Shaping a minibinder against a bacterial cobalamin adenosyltransferase

The target was a bacterial protein annotated as a cobalamin adenosyltransferase, possibly a single domain of it. Its site spanned several helices and the neighbouring loops and strands, which a 93-residue minibinder met with two helices and the loop between them.

Target sequence: MTKTVQQTTLHWEAALTVARGALLKGQELGIRVAVAVMDRGGNLLAFARDPGAPFHSAKIAEDKATTSAGFGLPTKQWWPVLEGMNSPGLLAGIAAVPRMVVFGGGVPVYVGQDCIAGVGVSGGSEEEDEICARAGLAAAGLTADPG

Starting binder: GDDDEEDEKFFFTLSTLQRIFNNFEKKRRNGDEDDDDFRKMLEIFEELFESFMKKYEDDKGKISKKVQKKVKKFRKMFSQFIRFARRRAEDDS

Predicted starting complex, target first:
């Protein structure tokens, strides 16, 4: 009987680098964002918020990070898939799942084929939020794509 | 042609589902399968898969045999994965 496992997770220094990089990109774009970095288990590793970010951006950023880490998929990819299925019941059901985000601004973090974390940004447009999340990954030398 | 457009739509959706599947398969290998969040997310993915297969059965006459072959291959992989997960649950009872 196997009693233990080894798992790769994101180091807290890298998570803080991601959060800072995302905020700096938001500043460059002229937007004010909240940034959350979550590990594979749904634990918050790093959080940073521009004081001017919209009131609800913190929770939305966390939900984007959690969704992307859980499915290994940028949150922007959900909508084209759901739309293409043309199933109103499926769309309504998925949208009602707690913490589920089906619009852009969340990206996963991969090492090889392992999704080890997620990054969520909220405060600008969906496109701007994703740009910030990806800039955060780039600052830490991380990728959103499986190897 | 018209087949090309339908092929592209199905191929995009299939590649997205494959990415999600690979993520769940890797998490299972890493021992994450007993986590409550894993199970909840897998249920969501199962619903998504079933919806995709229903749309595929409705529309398969509009797509190429190349794409049909890819969908059938994916269906096999997903079915084997779910059957494996169910067998473990039965063995634990």
């Amino acid at each position: 009987m196997t009693k233990t496992v080894q798992q790769t997770t994101l180091h807290w220094e890298a998570a803080l680098t991601v959060a800072r990089g995302a905020l700096l990109k938001g500043q460059e774009l002229g937007i004010r964002v909240a940034v959350a970095v979550m590990d594979r288990g749904g634990n918050l590793l790093a959080f940073a918020r521009d004081p001017g970010a919209p009131f609800h951006s913190a929770k939305i950023a966390e939900d984007k990070a959690t969704t992307s880490a859980g499915f290994g998929l940028p949150t922007k990819q959900w909508w084209p898939v759901l739309e293409g299925m043309n199933s109103p019941g499926l769309l309504a059901g998925i949208a009602a799942v707690p913490r589920m985000v089906v619009f852009g601004g969340g990206v996963p973090v991969y090492v090889g084929q392992d999704c080890i974390a997620g990054v969520g940004v909220s405060g600008g447009s969906e496109e701007e939020d994703e740009i910030c999340a990806r800039a955060g990954l780039a600052a830490a030398g991380l990728t959103a794509d499986p190897g | 042609g018209d087949d090309d457009e339908e092929d592209e739509k199905f191929f995009f959706t299939l590649s997205t589902l494959q990415r999600i599947f690979n993520n769940f398969e890797k998490k299972r290998r890493n021992g994450d399968e007993d986590d409550d969040d894993f199970r909840k997310m897998l249920e969501i993915f199962e619903e998504l898969f079933e919806s995709f297969m229903k749309k595929y059965e409705d529309d398969k006459g509009k797509i190429s045999k190349k794409v049909q072959k890819k969908v059938k291959k994916f269906r096999k992989m997903f079915s084997q994965f779910i059957r494996f997960a169910r067998r473990r649950a039965e063995d634990d009872s």

All structures and binding outcomes here were computed, not measured. Below, binder residues are identified by position, while labels such as F71 always belong to the target.

The binder's first helix ran from P80 and V81 past L73 and F71 to D114. Its loop reached Q7 and R40, and its second helix returned across the largely hydrophobic F71, I94, W78 and M85. A script made each candidate by substituting residues in the best design so far.

The first candidate changed K to S at position 26 in the first helix, and M to F at position 41 and I to V at position 44 in the second. The lysine had formed a salt bridge with D114, the methionine had touched G70 and F71, and the isoleucine had met F71, I94 and V97. Predicted affinity rose, and all three substitutions were kept. Serine hydrogen-bonded to D114, valine retained the isoleucine's partners, and phenylalanine extended the packing to T66 and T67. Its flat ring may suit the surface beside a glycine, though its contribution was not isolated.

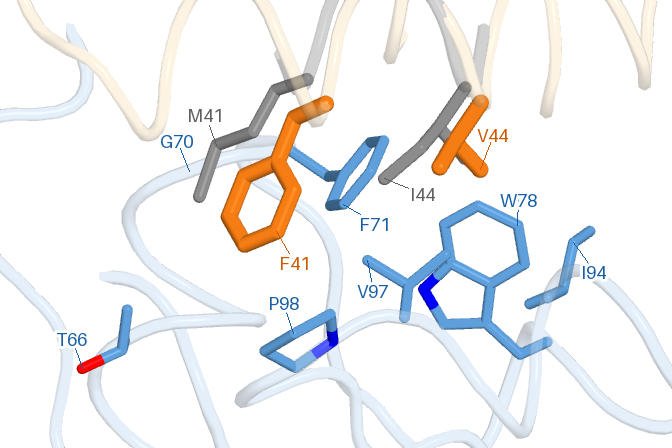
M to F at position 41 and I to V at position 44 near T66, F71 and I94, with old side chains gray, new ones orange and target residues blue. Dashes in these pictures mark polar contacts in a single prediction; the discussion ignores those that don't recur across predictions.

The second candidate combined N to Q at position 23, N to K at position 30, K to L at position 40 and V to F at position 44. In the first helix, position 23 had hydrogen-bonded to the G70 and F71 backbone, and position 30 had contacted Q7 and R40. The other two had touched V97, with the valine also against F71 and I94. This design was predicted to bind much more weakly. Glutamine moved to Y110, Q113 and C115, lysine paired with D114, leucine had no steady partner, and phenylalanine reached W78. Losing the backbone hydrogen bonds plausibly contributed.

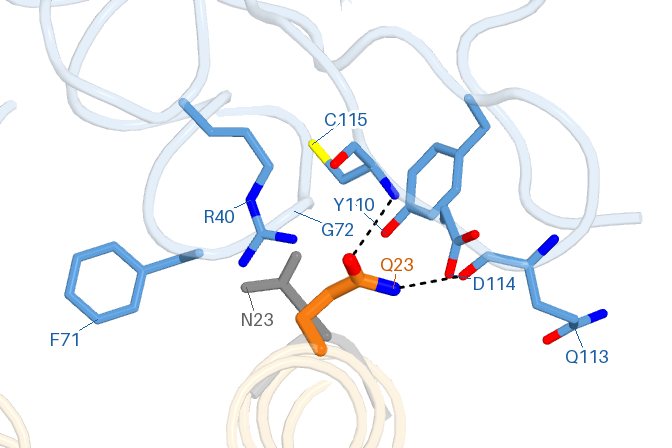
N to Q at position 23, with F71, Y110, Q113 and C115.

Next came F to L at position 12, T to I at position 13, K to L at position 40 and E to Q at position 47. The phenylalanine had rested on P80 and the lysine on V97, while the threonine had grazed V81 and M85, and the glutamate L90. The candidate came out ahead in the prediction and became the best design so far. Isoleucine settled against V81 and G84, position 12 let go of P80, and the others kept their neighbours. Better hydrophobic cover of V81 is one likely explanation.

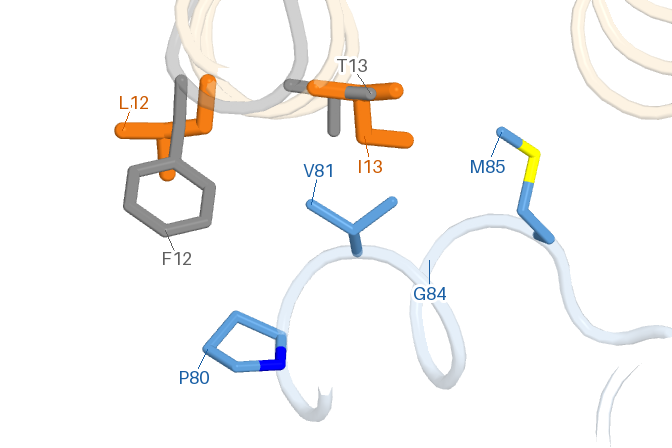
T to I at position 13 and F to L at position 12, beside P80, V81 and G84.

The fourth candidate changed F to M at position 24 and F to Y at position 52, whose rings had lain against F71 and M85 respectively. Predicted affinity fell. Both replacements kept those partners, so the contacts leave the drop unexplained, although a flexible methionine or a polar hydroxyl may suit these oily surfaces less well.

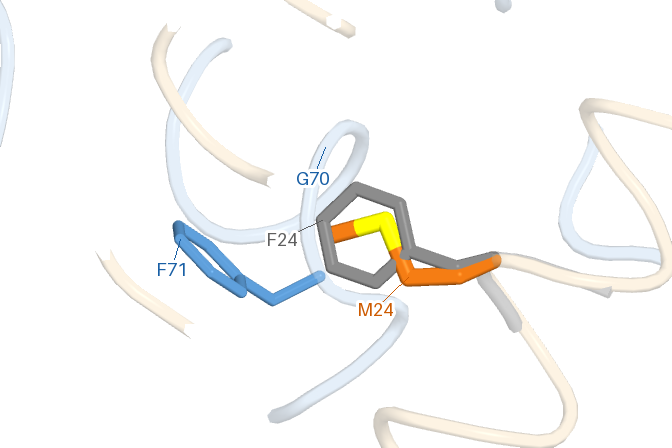
F to M at position 24, beside G70 and F71.

The fifth carried F to S at position 24, N to E at position 30, D to N at position 35 and S to T at position 51. The phenylalanine had touched F71, the asparagine Q7 and D114, and the serine L90, while the aspartate had brushed G41. It came out behind in the prediction. Serine lost F71, glutamate paired with R40 but sat near the negative D114, asparagine bonded to the G41 backbone, and threonine added M85. Removing a ring from F71 may have outweighed the gains.

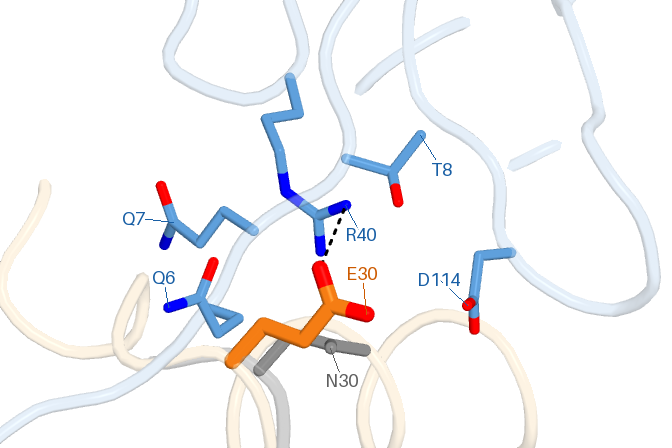
N to E at position 30, among Q7, R40 and D114.

The sixth candidate changed T to L at position 16, N to W at position 23, D to E at position 32 and L to R at position 48. The threonine had touched L73 and V81, the asparagine G70 through G72, the aspartate Q7 and R40, and the leucine W78, V81 and M85. Predicted affinity fell sharply. The binder could not be placed reliably, leaving its contacts unknown. A bulky ring against the target's backbone and a charge in a hydrophobic patch are both suspects.

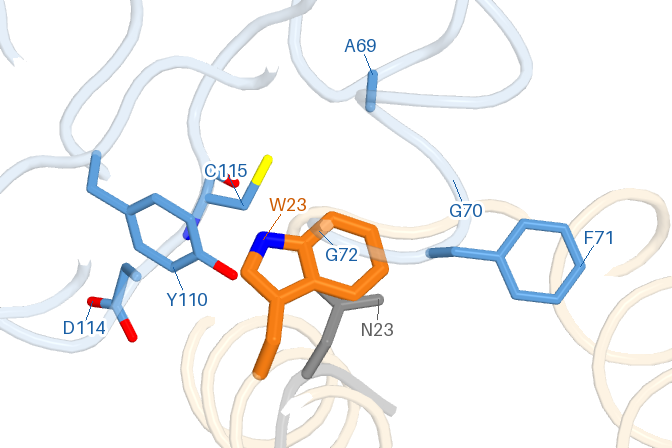
N to W at position 23, overlaid on the earlier design's pose near G70, F71 and Y110.

The seventh changed D to Q at position 35, a loop residue that had skimmed G41, and D to V at position 37, a second-helix residue that had formed a salt bridge with R99. It was predicted to bind more tightly, and both substitutions were carried forward. Glutamine still only brushed G41, while valine packed against it. An exposed salt bridge often yields little in water, so nonpolar contact may have been the better trade.

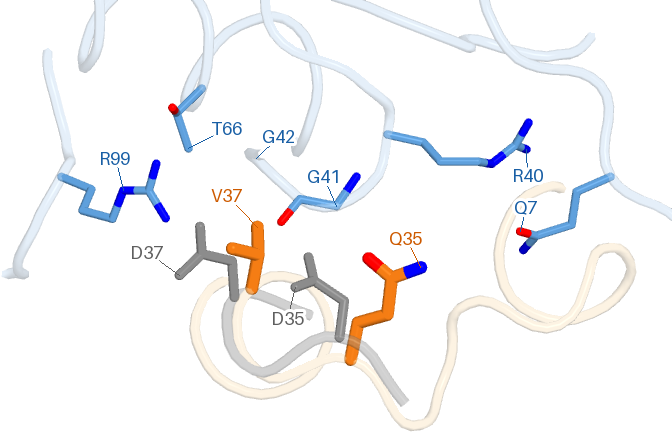
D to V at position 37 and D to Q at position 35, near R40, G41 and R99.

The eighth candidate made three substitutions: N to V at position 23, F to V at position 41 and K to L at position 55. The asparagine had bonded to the G70 and F71 backbone, the ring had covered T66, T67, G70 and F71, and the lysine had held G84 and M85. The prediction put it far behind. Position 23 packed without its hydrogen bonds, position 41 lost T66 and T67, and leucine gave up a bond to the G84 backbone. Nonpolar side chains cannot satisfy backbone polar groups, which probably mattered here.

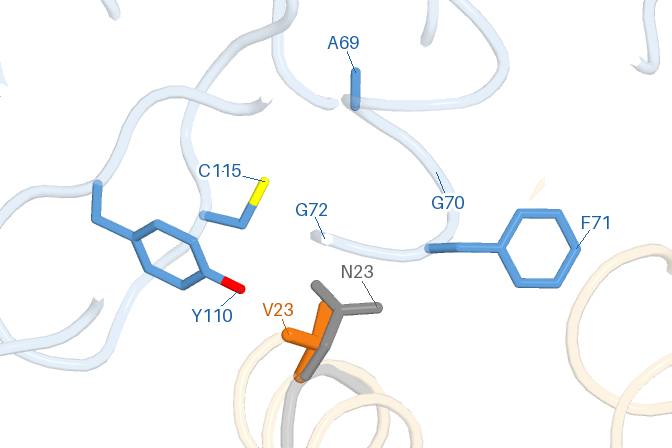
N to V at position 23, with F71, G72, Y110 and C115.

Then came V to A at position 37, L to Y at position 40, and F to Y at positions 45 and 52. The valine had touched G41, the leucine V97 and position 52 M85, while position 45 had no lasting contact. Weaker binding was predicted. Those partners remained and position 40 added a bond to the P98 backbone, but position 27 lost G70 and C115, and position 41 lost T67. The new bond may have come with a poorer fit nearby.

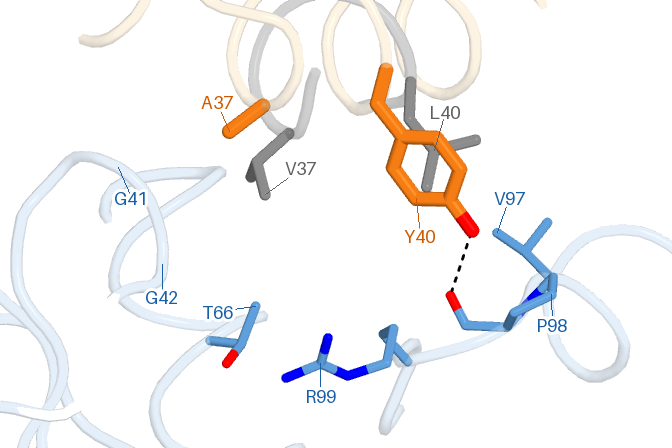
L to Y at position 40 and V to A at position 37, near G41, V97 and P98.

The tenth candidate changed F to I at position 41, which had spanned T66, T67, G70 and F71, and F to V at position 45, which had no steady target partner. Predicted affinity fell. Isoleucine reached only G70 and F71, and valine stayed off the target. This fits a need for a broad ring at position 41, though position 45 could also support the binder's own fold.

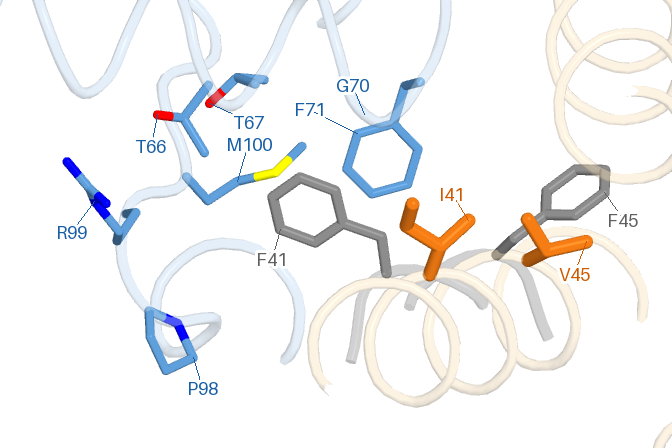
F to I at position 41 and F to V at position 45, near T66, T67 and F71.

The eleventh paired D to L at position 32 with F to W at position 52. The aspartate had made a hydrogen bond to Q7 and a salt bridge to R40, and the phenylalanine had leaned on M85. This pair came out behind in the prediction. Leucine kept only packing against R40, tryptophan stayed on M85, and position 55 lost its bond to G84. Either the lost polar contacts or the larger ring could be responsible.

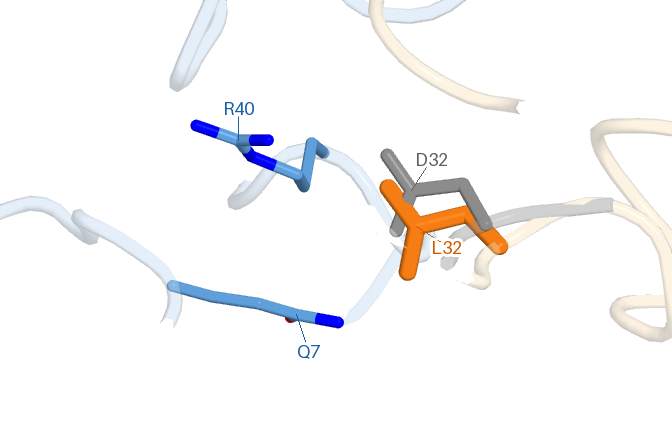
D to L at position 32, beside Q7 and R40.

The twelfth candidate changed K to R at position 9, D to F at position 32 and V to N at position 37. The lysine had no steady partner, the aspartate had held Q7 and R40, and the valine had met G41. It was predicted to bind more weakly. Arginine stayed free, phenylalanine lay against Q7 and R40, and asparagine only grazed G41 and G42. Looser packing at G41 may have been the cost.

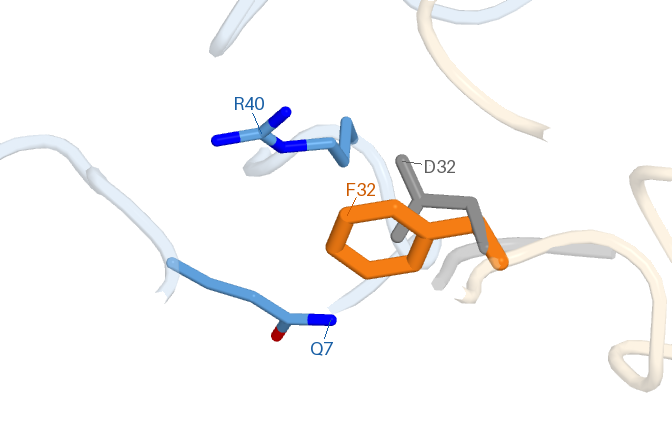
D to F at position 32, beside Q7 and R40.

Another candidate combined K to R at position 9, N to D at position 30 and D to E at position 36. Only the asparagine had engaged the target, bonding to Q7 through its own backbone. Predicted affinity was about unchanged, and the substitutions were not kept. The new aspartate preserved that bond and paired with R40, but repulsion from nearby D114 may have cancelled the benefit.

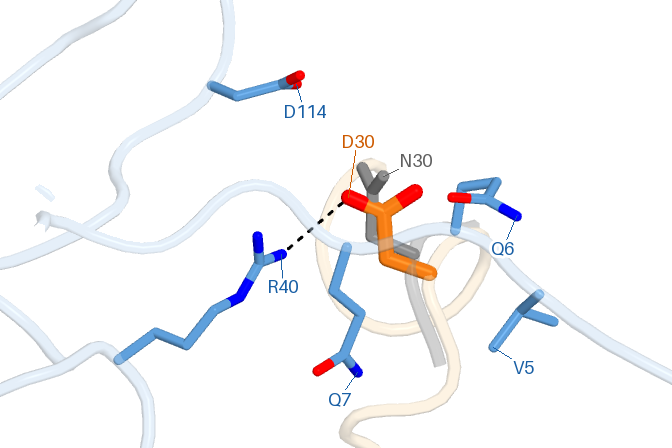
N to D at position 30, among Q7, R40 and D114.

The fourteenth changed D to F at position 32, the partner of Q7 and R40, and Q to N at position 35, which had brushed G41. It came out roughly level in the prediction and was not adopted. The ring rested on Q7 and R40, while asparagine skimmed R40 and G41. Packing could apparently stand in for the aspartate's polar contacts.

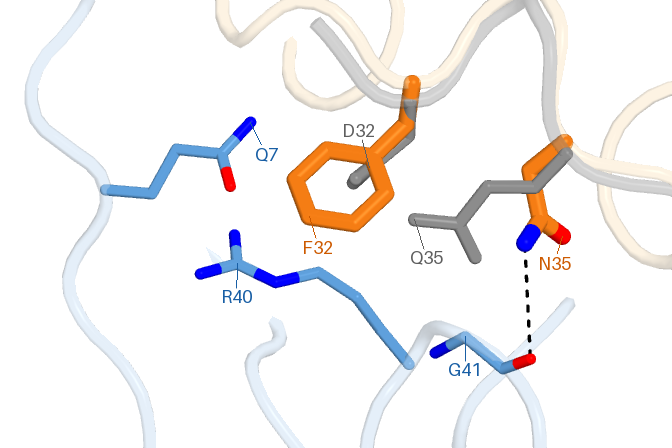
D to F at position 32 and Q to N at position 35, with Q7, R40 and G41.

The fifteenth candidate changed N to Y at position 23, which had bonded to the G70 and F71 backbone, and Q to Y at position 35, lightly in touch with G41. Predicted affinity fell steeply. Tyrosine at position 23 bonded to the A69 and G70 backbone, and the other packed on R40 and G41. However, position 19 lost A144 and D145, and position 16 lost L73, suggesting that the added bulk displaced the first helix.

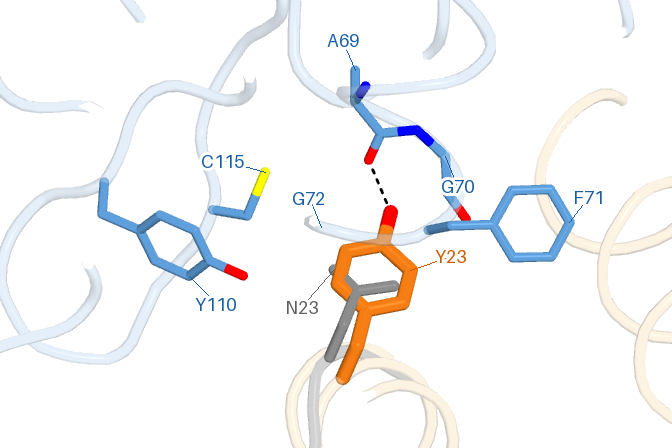
N to Y at position 23, among A69, G70, F71 and C115.

The sixteenth combined D to F at position 32, D to E at position 36 and S to T at position 51. Position 32 had held Q7 and R40, position 36 nothing steadily, and position 51 L90. This design was predicted to bind more weakly. Phenylalanine covered Q7, R40 and G41, glutamate stayed free, and threonine added M85. Position 19 lost its salt bridge to D145 and position 37 shifted from G41 to R99, so a disturbed fit may explain the result.

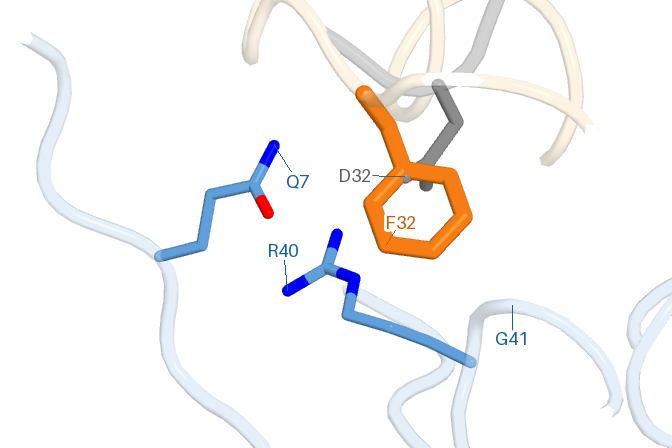
D to F at position 32, near Q7, R40 and G41.

The seventh candidate was the best overall, predicted to bind much more tightly than the start, with a confidently modelled interface. It gathered the substitutions of the first, third and seventh candidates.

Final binder: GDDDEEDEKFFLILSTLQRIFNNFESKRRNGDEDQDVFRLFLEVFEQLFESFMKKYEDDKGKISKKVQKKVKKFRKMFSQFIRFARRRAEDDS

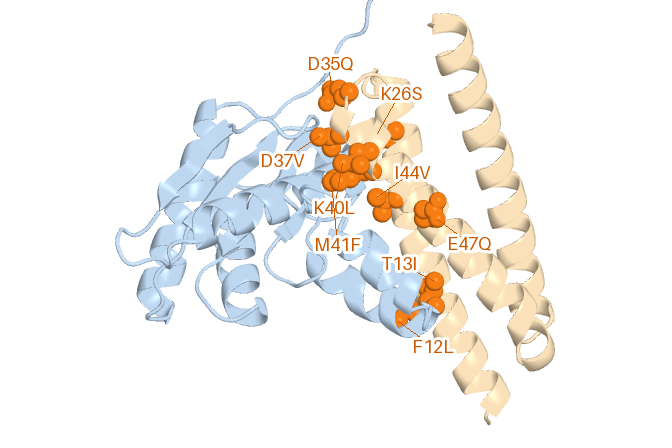
The final complex, with the target pale blue, the binder pale orange and side chains that differ from the start as orange spheres.

The predictions favor a binder that covers the target's hydrophobic surface while hydrogen-bonding to its exposed backbone. Asparagine at position 23, bonded to G70 and F71, was the clearest preference: every candidate replacing it fell far behind, though each carried other substitutions too. Arginine at position 19 and lysines at positions 27 and 55 supplied further backbone bonds. For packing, the predictions favor phenylalanines at positions 24 and 41 around F71, phenylalanine at position 52 on M85, and branched hydrophobic residues at positions 13, 37, 40, 44 and 48.

Positions 30 and 32 tolerated some change near R40, without a predicted gain. Because substitutions came in groups, the warnings are inferences, but the predictions argue against longer, bulkier or nonpolar residues at position 23, removing the rings at positions 24 and 41, a charge at position 48, and extra bulk at positions 51 and 52.